User: The target is a bacterial polymerase beta nucleotidyltransferase domain-containing protein.

Target sequence: MQRLLTENIDRIRALCISYNVKSLFAFGSVCTDRFNEESDVDLLISFNPMEYGEYADTYFELAEKFENLLHRPVDLVTDKSLSNPYFIESINQTKTLIYGA

Starting nanobody, numbered sequentially along the chain: QVQLVESGGGLVQAGGSLRLSCAASGLTSSIYLMAWFRRAPGKEREFVAAITLKYGLTYYADSVKGRFTISRDHAKNTVSLQMNSLRPEDTAVYYCAALRRFFSPEFISPSVVDYWGQGTRVTVSA

Here is the predicted structure of the unmutated complex.
Amino acid sequence: MQRLLTENIDRIRALCISYNVKSLFAFGSVCTDRFNEESDVDLLISFNPMEYGEYADTYFELAEKFENLLHRPVDLVTDKSLSNPYFIESINQTKTLIYGA
Amino acid sequence: QVQLVESGGGLVQAGGSLRLSCAASGLTSSIYLMAWFRRAPGKEREFVAAITLKYGLTYYADSVKGRFTISRDHAKNTVSLQMNSLRPEDTAVYYCAALRRFFSPEFISPSVVDYWGQGTRVTVSA
């Protein structure tokens, strides 16, 4: 896991608590030697159940907070958007747990 | 600058199929997401389908799930919408859309779209 994530891990976890996150994983290049100055940060997120109308606001605010914290574009992928089993397997090959179970 | 050009619209009978295409040109490396929206007469634009360009993640409106398929061709900068089992209520102008920011597809609305195409008309007769 890249130093970018480990140096900010406590702040990342605090945001997860504040925004009702169930789990957060890193995947893609940020978990490999290929990560560089131009790489996006790929994160896989699942939220705890939320009331109607809160889900979208929570997602957008958290995505912005992660980008501000990490100073990088963040591709914040939800578990609900995953449908391709080969892509899911590819994510599982590289993913690293940041927060949750 | 990004320009989006839709094609493939037309008149089709209920139960039929159409394939829409959207060709993107210009600074296409800045696009994270492409999507299809539609506007029926007298209604607001509504989301139909989206695809993320990095990983090919797809999402569909409930009204089209199982009937429509969004896909991409990296070599041609083209996103397509295969529309099967068409119904009269699918009649609309279909718009290609592109976003310069990543969002998970279920959160895409007209307000976050950076670029729109001019639209292609689809009419489904009973």

All structures and binding outcomes here are computed rather than measured.

Claim: the binder's E106G variant binds better than the parent sequence. Agree or disagree?

Expert: Disagree; it is predicted to bind far worse. E106, in CDR3, rests against target T78 and hydrogen bonds to it. Glycine has no side chain to do either, and the variant cannot be placed confidently on the target.

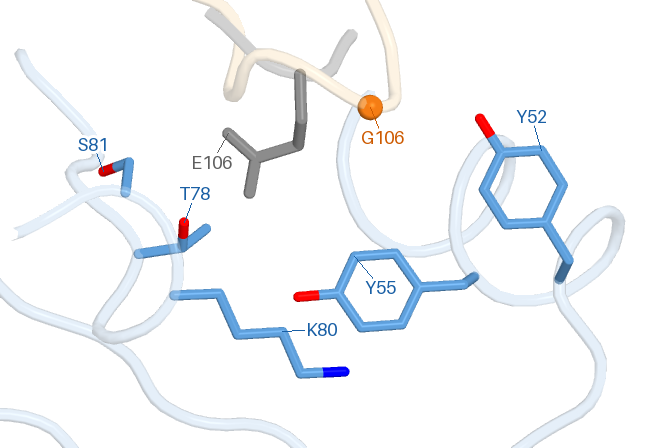
E106G near target Y55, T78 and K80, with the old side chain gray, the new residue orange and target residues blue. Only one of the repeated predictions is pictured each time, with dashes for its possible hydrogen bonds; only those that persist from model to model count as bonds in the text.

User: True or false: S104G strengthens binding to the target.

Expert: False; predicted binding gets much weaker. S104, in CDR3, hydrogen bonds to target T78 and S81, and through its backbone to target Y59. No reliable pose emerges with glycine, which may leave a gap and make the loop too flexible.

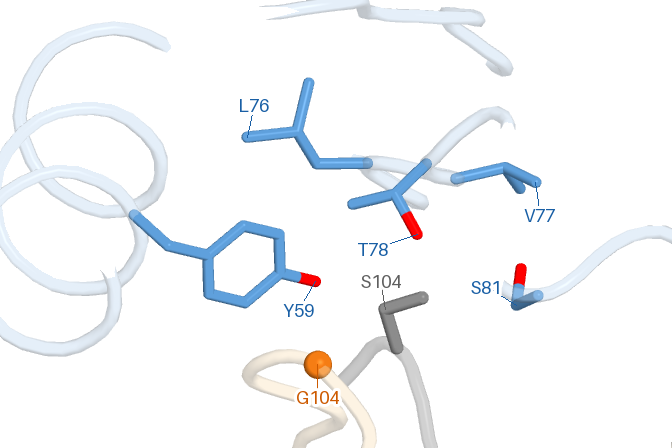
S104G laid onto the parent's pose, near target Y59, T78 and S81.

User: Is S104H tolerated without loss of affinity?

Expert: No, predicted affinity falls sharply. Serine fits closely against target T78, where an imidazole ring may lack room. That is an inference, since the variant's placement is uncertain.

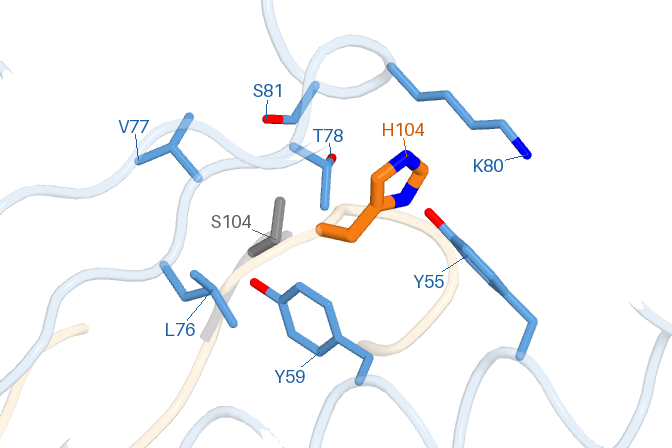
S104H among target Y59, V77, T78 and S81.

User: Tell me plainly whether P105T helps or harms binding.

Expert: It harms predicted binding severely. P105, in CDR3, lies against target S81, while the threonine variant has no dependable pose. Proline restricts the backbone, so it may hold this loop in a shape that suits the target.

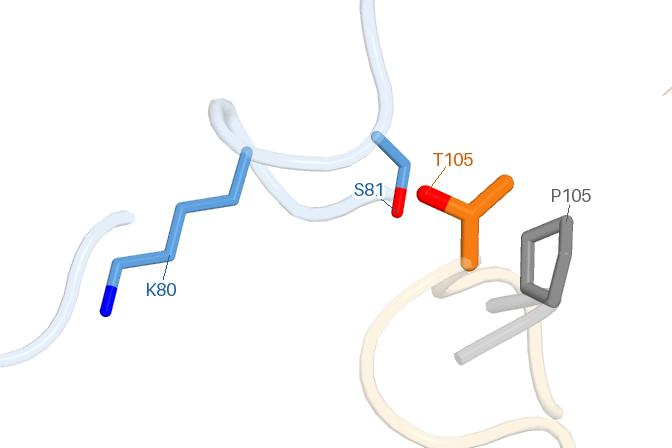
P105T beside target K80 and S81.

User: Claim: the F107K variant is a better binder than the parent sequence. Agree or disagree?

Expert: Disagree; it is expected to bind far worse. F107, in CDR3, sits on a helical patch formed by target Y55, A56, Y59 and F60. Lysine's contacts cannot be assigned with confidence, but its charge probably suits this largely aromatic surface poorly.

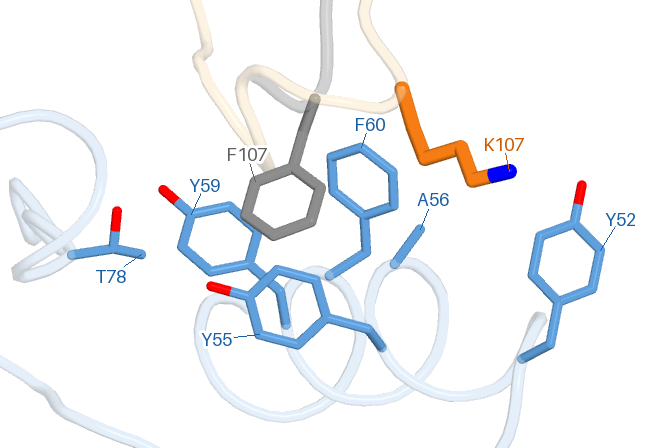
F107K overlaid on the parent's pose, with target Y55, A56, Y59 and F60.

User: True or false: F107D strengthens binding.

Expert: False; modelled binding is much weaker, again without a trustworthy pose. Aspartate is too short to cover the patch as phenylalanine does, and is costly to strip of water. With both charges faring badly, the position seems to need a hydrophobic side chain.

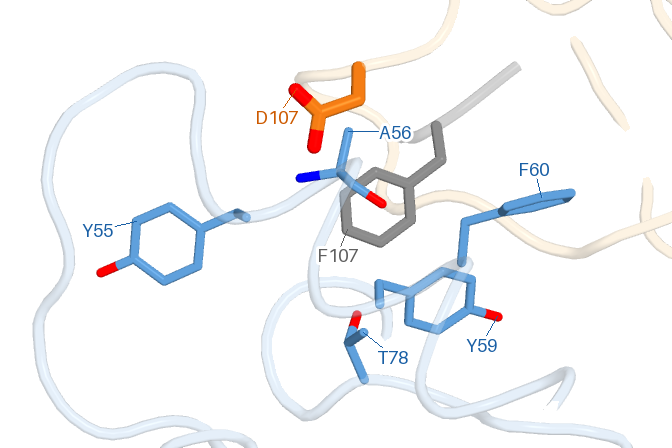
F107D near target Y55, A56, Y59 and F60.

User: Is E106Q tolerated without loss of affinity?

Expert: No, much of the predicted affinity is lost, and the binding arrangement becomes uncertain. Glutamine has about the same reach as glutamate and could in principle still hydrogen bond to target T78, so that contact does not explain the drop. The negative charge may matter.

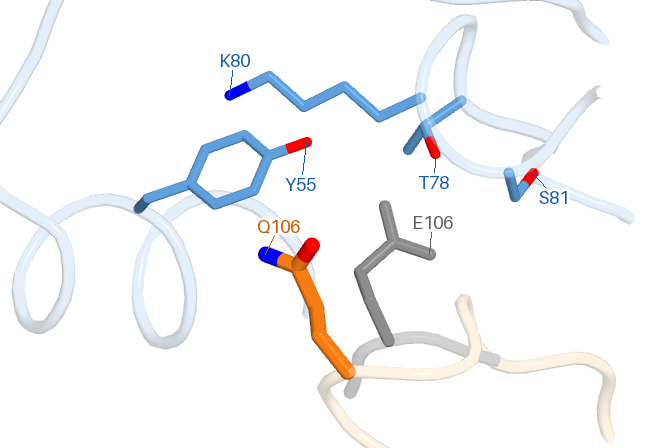
E106Q with target Y55, T78, K80 and S81.

User: Tell me plainly whether F102K helps or harms binding.

Expert: It harms predicted binding. F102, in CDR3, lies along the target strand at D75, L76 and V77. Lysine forms a salt bridge with target D40 and touches V74 and D75, but leaves L76 and V77. Elsewhere, binder Y32 gains contact with target D75, binder K54 loses its salt bridge to that residue, and binder S104 loses its hydrogen bond to the target's T78 backbone. The gains apparently do not repay the losses.

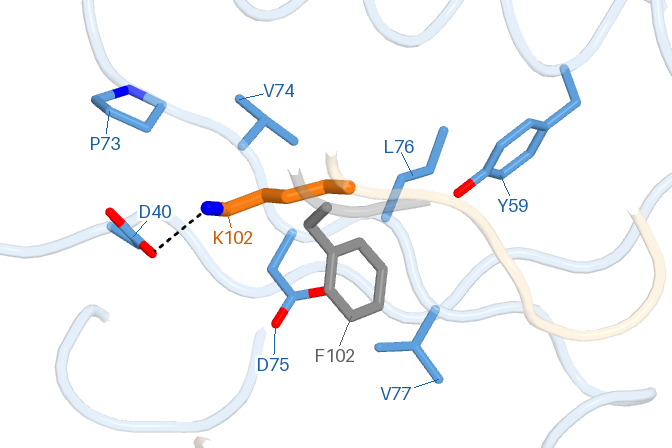
F102K near target D40, V74, D75, L76 and V77.

User: Claim: the binder's Y55R variant binds better than the parent sequence. Agree or disagree?

Expert: Disagree; computed binding is far worse. Binder Y55, in CDR2, nestles against target F27 and F87 and hydrogen bonds to target D42. Arginine could in principle pair with that aspartate, but no convincing complex results. The two phenylalanines probably favor an aromatic partner.

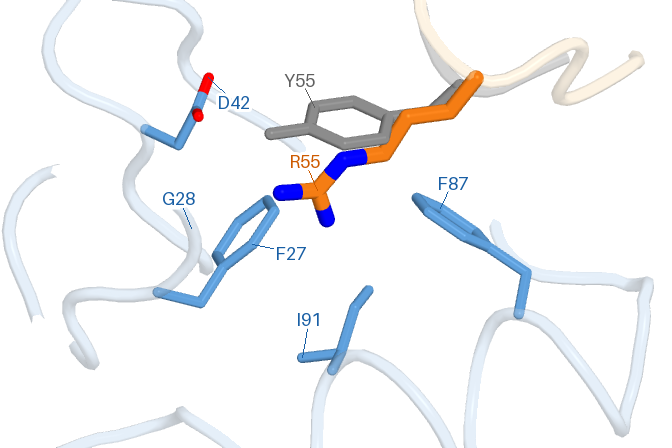
Binder Y55R laid onto the parent's pose, near target F27, D42 and F87.

User: True or false: E106D strengthens binding.

Expert: False; predicted binding weakens greatly, and the pose is unreliable. Aspartate keeps the charge but is one carbon shorter, perhaps too short to reach target T78. Taken with glycine and glutamine, this suggests that both length and charge count here.

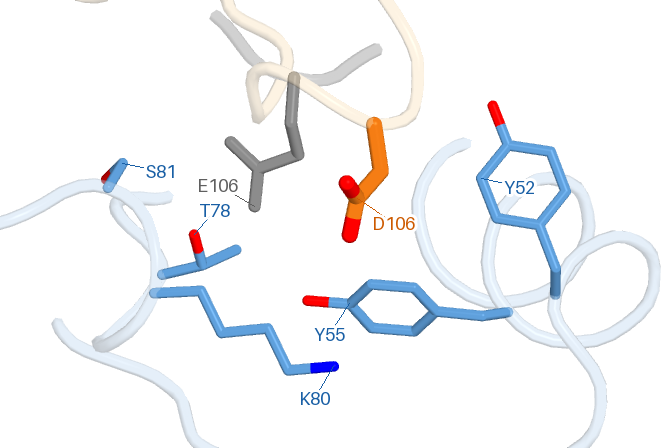
E106D beside target Y55, T78 and K80.

User: Is F102Y tolerated without loss of affinity?

Expert: Yes, with predicted affinity about unchanged. Tyrosine covers target D75, L76 and V77 as phenylalanine does, although binder S104 loses its hydrogen bond to target S81. The ring seems to be what this strand needs, with the hydroxyl adding little. The parent sequence keeps F102.

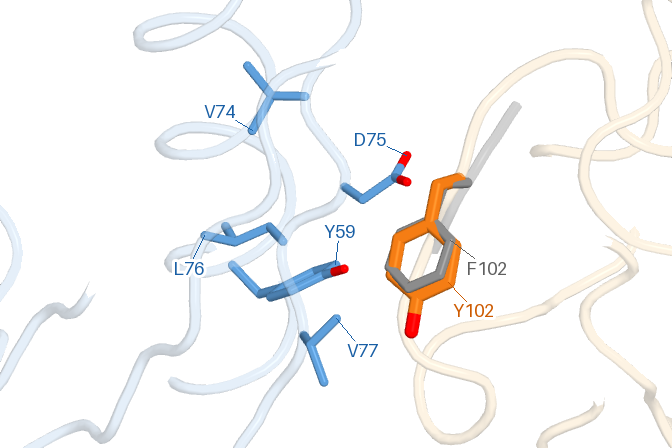
F102Y along target D75, L76 and V77.

User: Tell me plainly whether S104A helps or harms binding.

Expert: Neither, really; predicted binding is about equal. Alanine gives up serine's hydrogen bonds to target T78 and S81, but keeps the backbone bond to target Y59 and packs against both Y59 and T78. Binder Y59 and E106 gain contact with target S81 and K80 respectively, while binder F103 loses contact with target Y59. Given the glycine and histidine results, having a small side chain seems more important than having a hydroxyl. The parent sequence keeps S104.

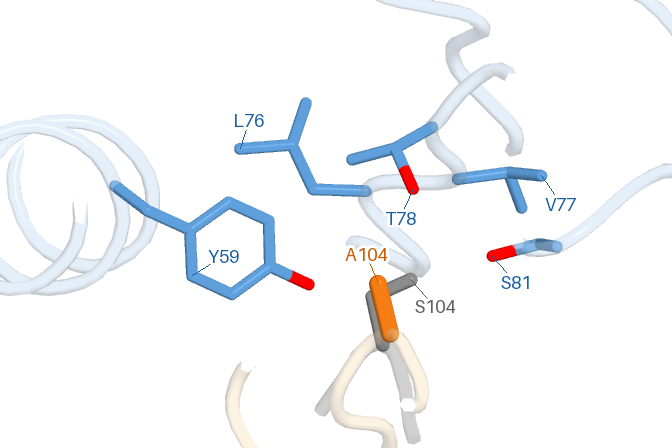
S104A with target Y59, T78 and S81.

User: Claim: the Y32K variant is a better binder than the parent sequence. Agree or disagree?

Expert: Agree, it is predicted to bind far better. Y32, in CDR1, touches target D40 and hydrogen bonds to it. Lysine instead forms salt bridges with both target D40 and D75, and a flexible, positive side chain plausibly suits this acidic pair better than a neutral ring. Binder Y55 also gains a hydrogen bond to target D75, while binder Y59 and P105 meet target S81 and K80 respectively. This variant becomes the parent sequence.

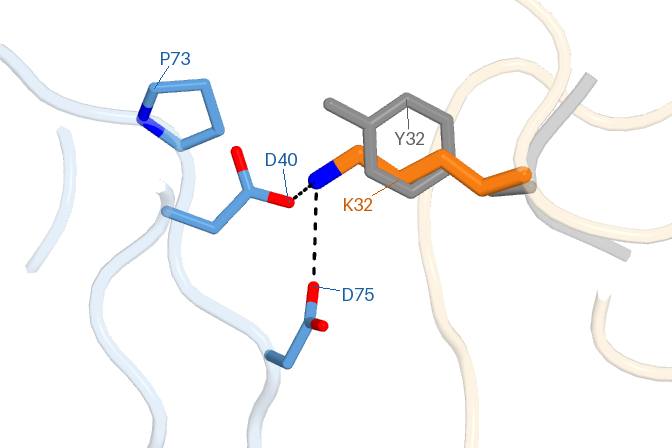
Y32K near target D40, P73 and D75.

User: True or false: adding S104F strengthens binding.

Expert: False; expected binding is far weaker than for the Y32K parent. Serine's close fit at target Y59, T78 and S81 gives way to a complex that cannot be modelled reliably. As with histidine, the ring is probably too bulky.

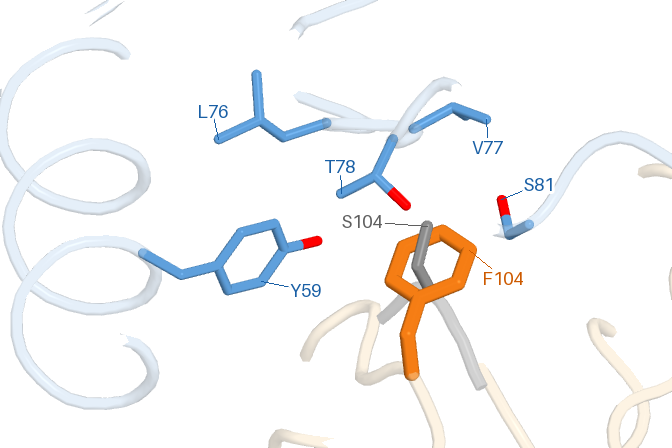
S104F among target Y59, V77, T78 and S81.

User: Is R101H tolerated without loss of affinity?

Expert: No, predicted affinity is lost. R101, in CDR3, forms a salt bridge with E67 on a target helix. Histidine, shorter and mostly neutral, only grazes E67, and binder Y55 loses its hydrogen bond to target D75. The missing charge pair is the likely cause, and R101 stays.

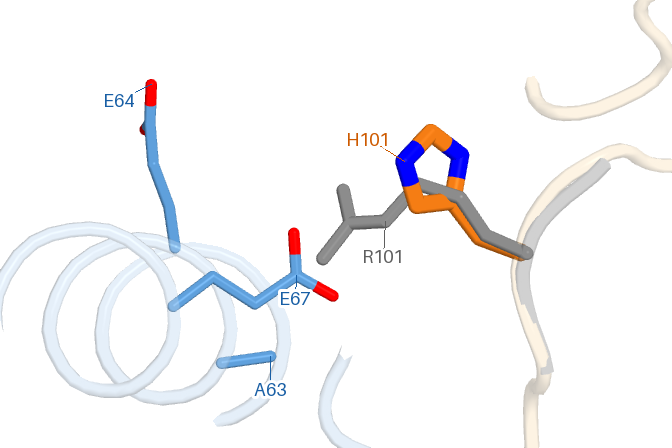
R101H beside target A63, E64 and E67.

User: Tell me plainly whether the binder's Y55W substitution helps or harms binding.

Expert: It helps predicted binding. Tyrosine hydrogen bonds to target D42 and D75 and rests against D75 and F87. Tryptophan gives up those bonds but keeps the packing and extends it to target F27 and V77. Broader hydrophobic contact appears to outweigh the lost bonds, which also fits arginine's poor result. The substitution is carried forward.

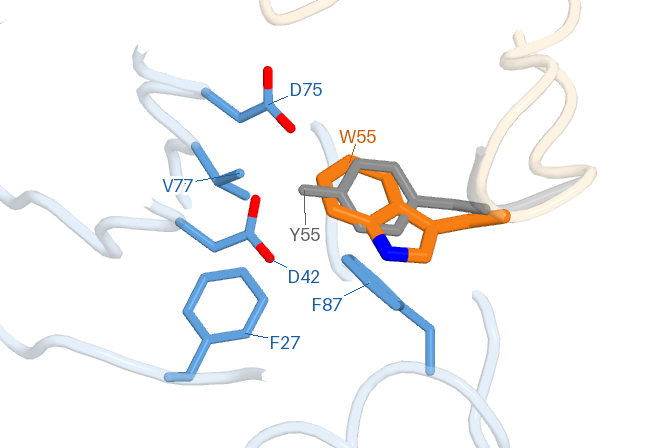
Binder Y55W with target F27, D42, D75, V77 and F87.

User: Which variant ranks highest overall?

Expert: The one carrying Y32K and Y55W, which has a confidently modelled interface and is predicted to bind far better than the starting nanobody.

Its sequence: QVQLVESGGGLVQAGGSLRLSCAASGLTSSIKLMAWFRRAPGKEREFVAAITLKWGLTYYADSVKGRFTISRDHAKNTVSLQMNSLRPEDTAVYYCAALRRFFSPEFISPSVVDYWGQGTRVTVSA

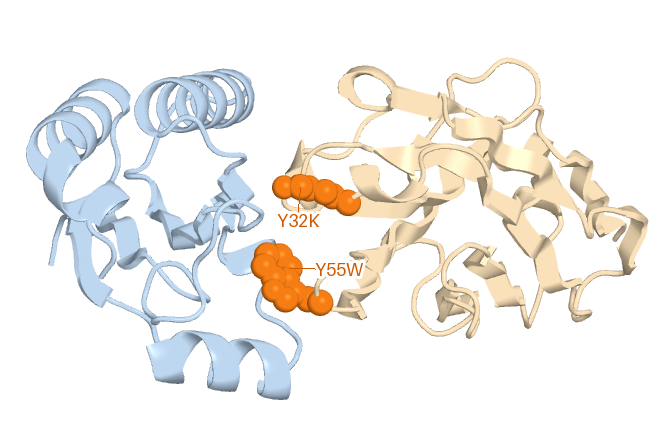
The whole final complex, with the target pale blue, the binder pale orange, and the Y32K and Y55W side chains as orange spheres.

User: What does this target want from a binder?

Expert: The predictions favor long, positive side chains facing its acidic residues. Binder K32 pairs with target D40 and D75, binder K54 with target D42 and D75, and binder R101 with target E67.

They also favor aromatic rings on its nonpolar surfaces. That means tryptophan at binder position 55 against target F27, V77 and F87, phenylalanine or tyrosine at 102 along the target's D75 to V77 strand, and phenylalanine at 107 on the helix bearing target Y55, A56, Y59 and F60. Between those CDR3 rings, near target T78, K80 and S81, the preferred binder residues are serine or alanine at 104, proline at 105 and glutamate at 106.

The predictions argue against putting charges in place of the rings at binder positions 55, 102 and 107, and against glycine or a bulky ring at 104. They likewise disfavor histidine at 101, threonine at 105, and shortening or neutralizing E106, where even conservative substitutions carry a large computed cost.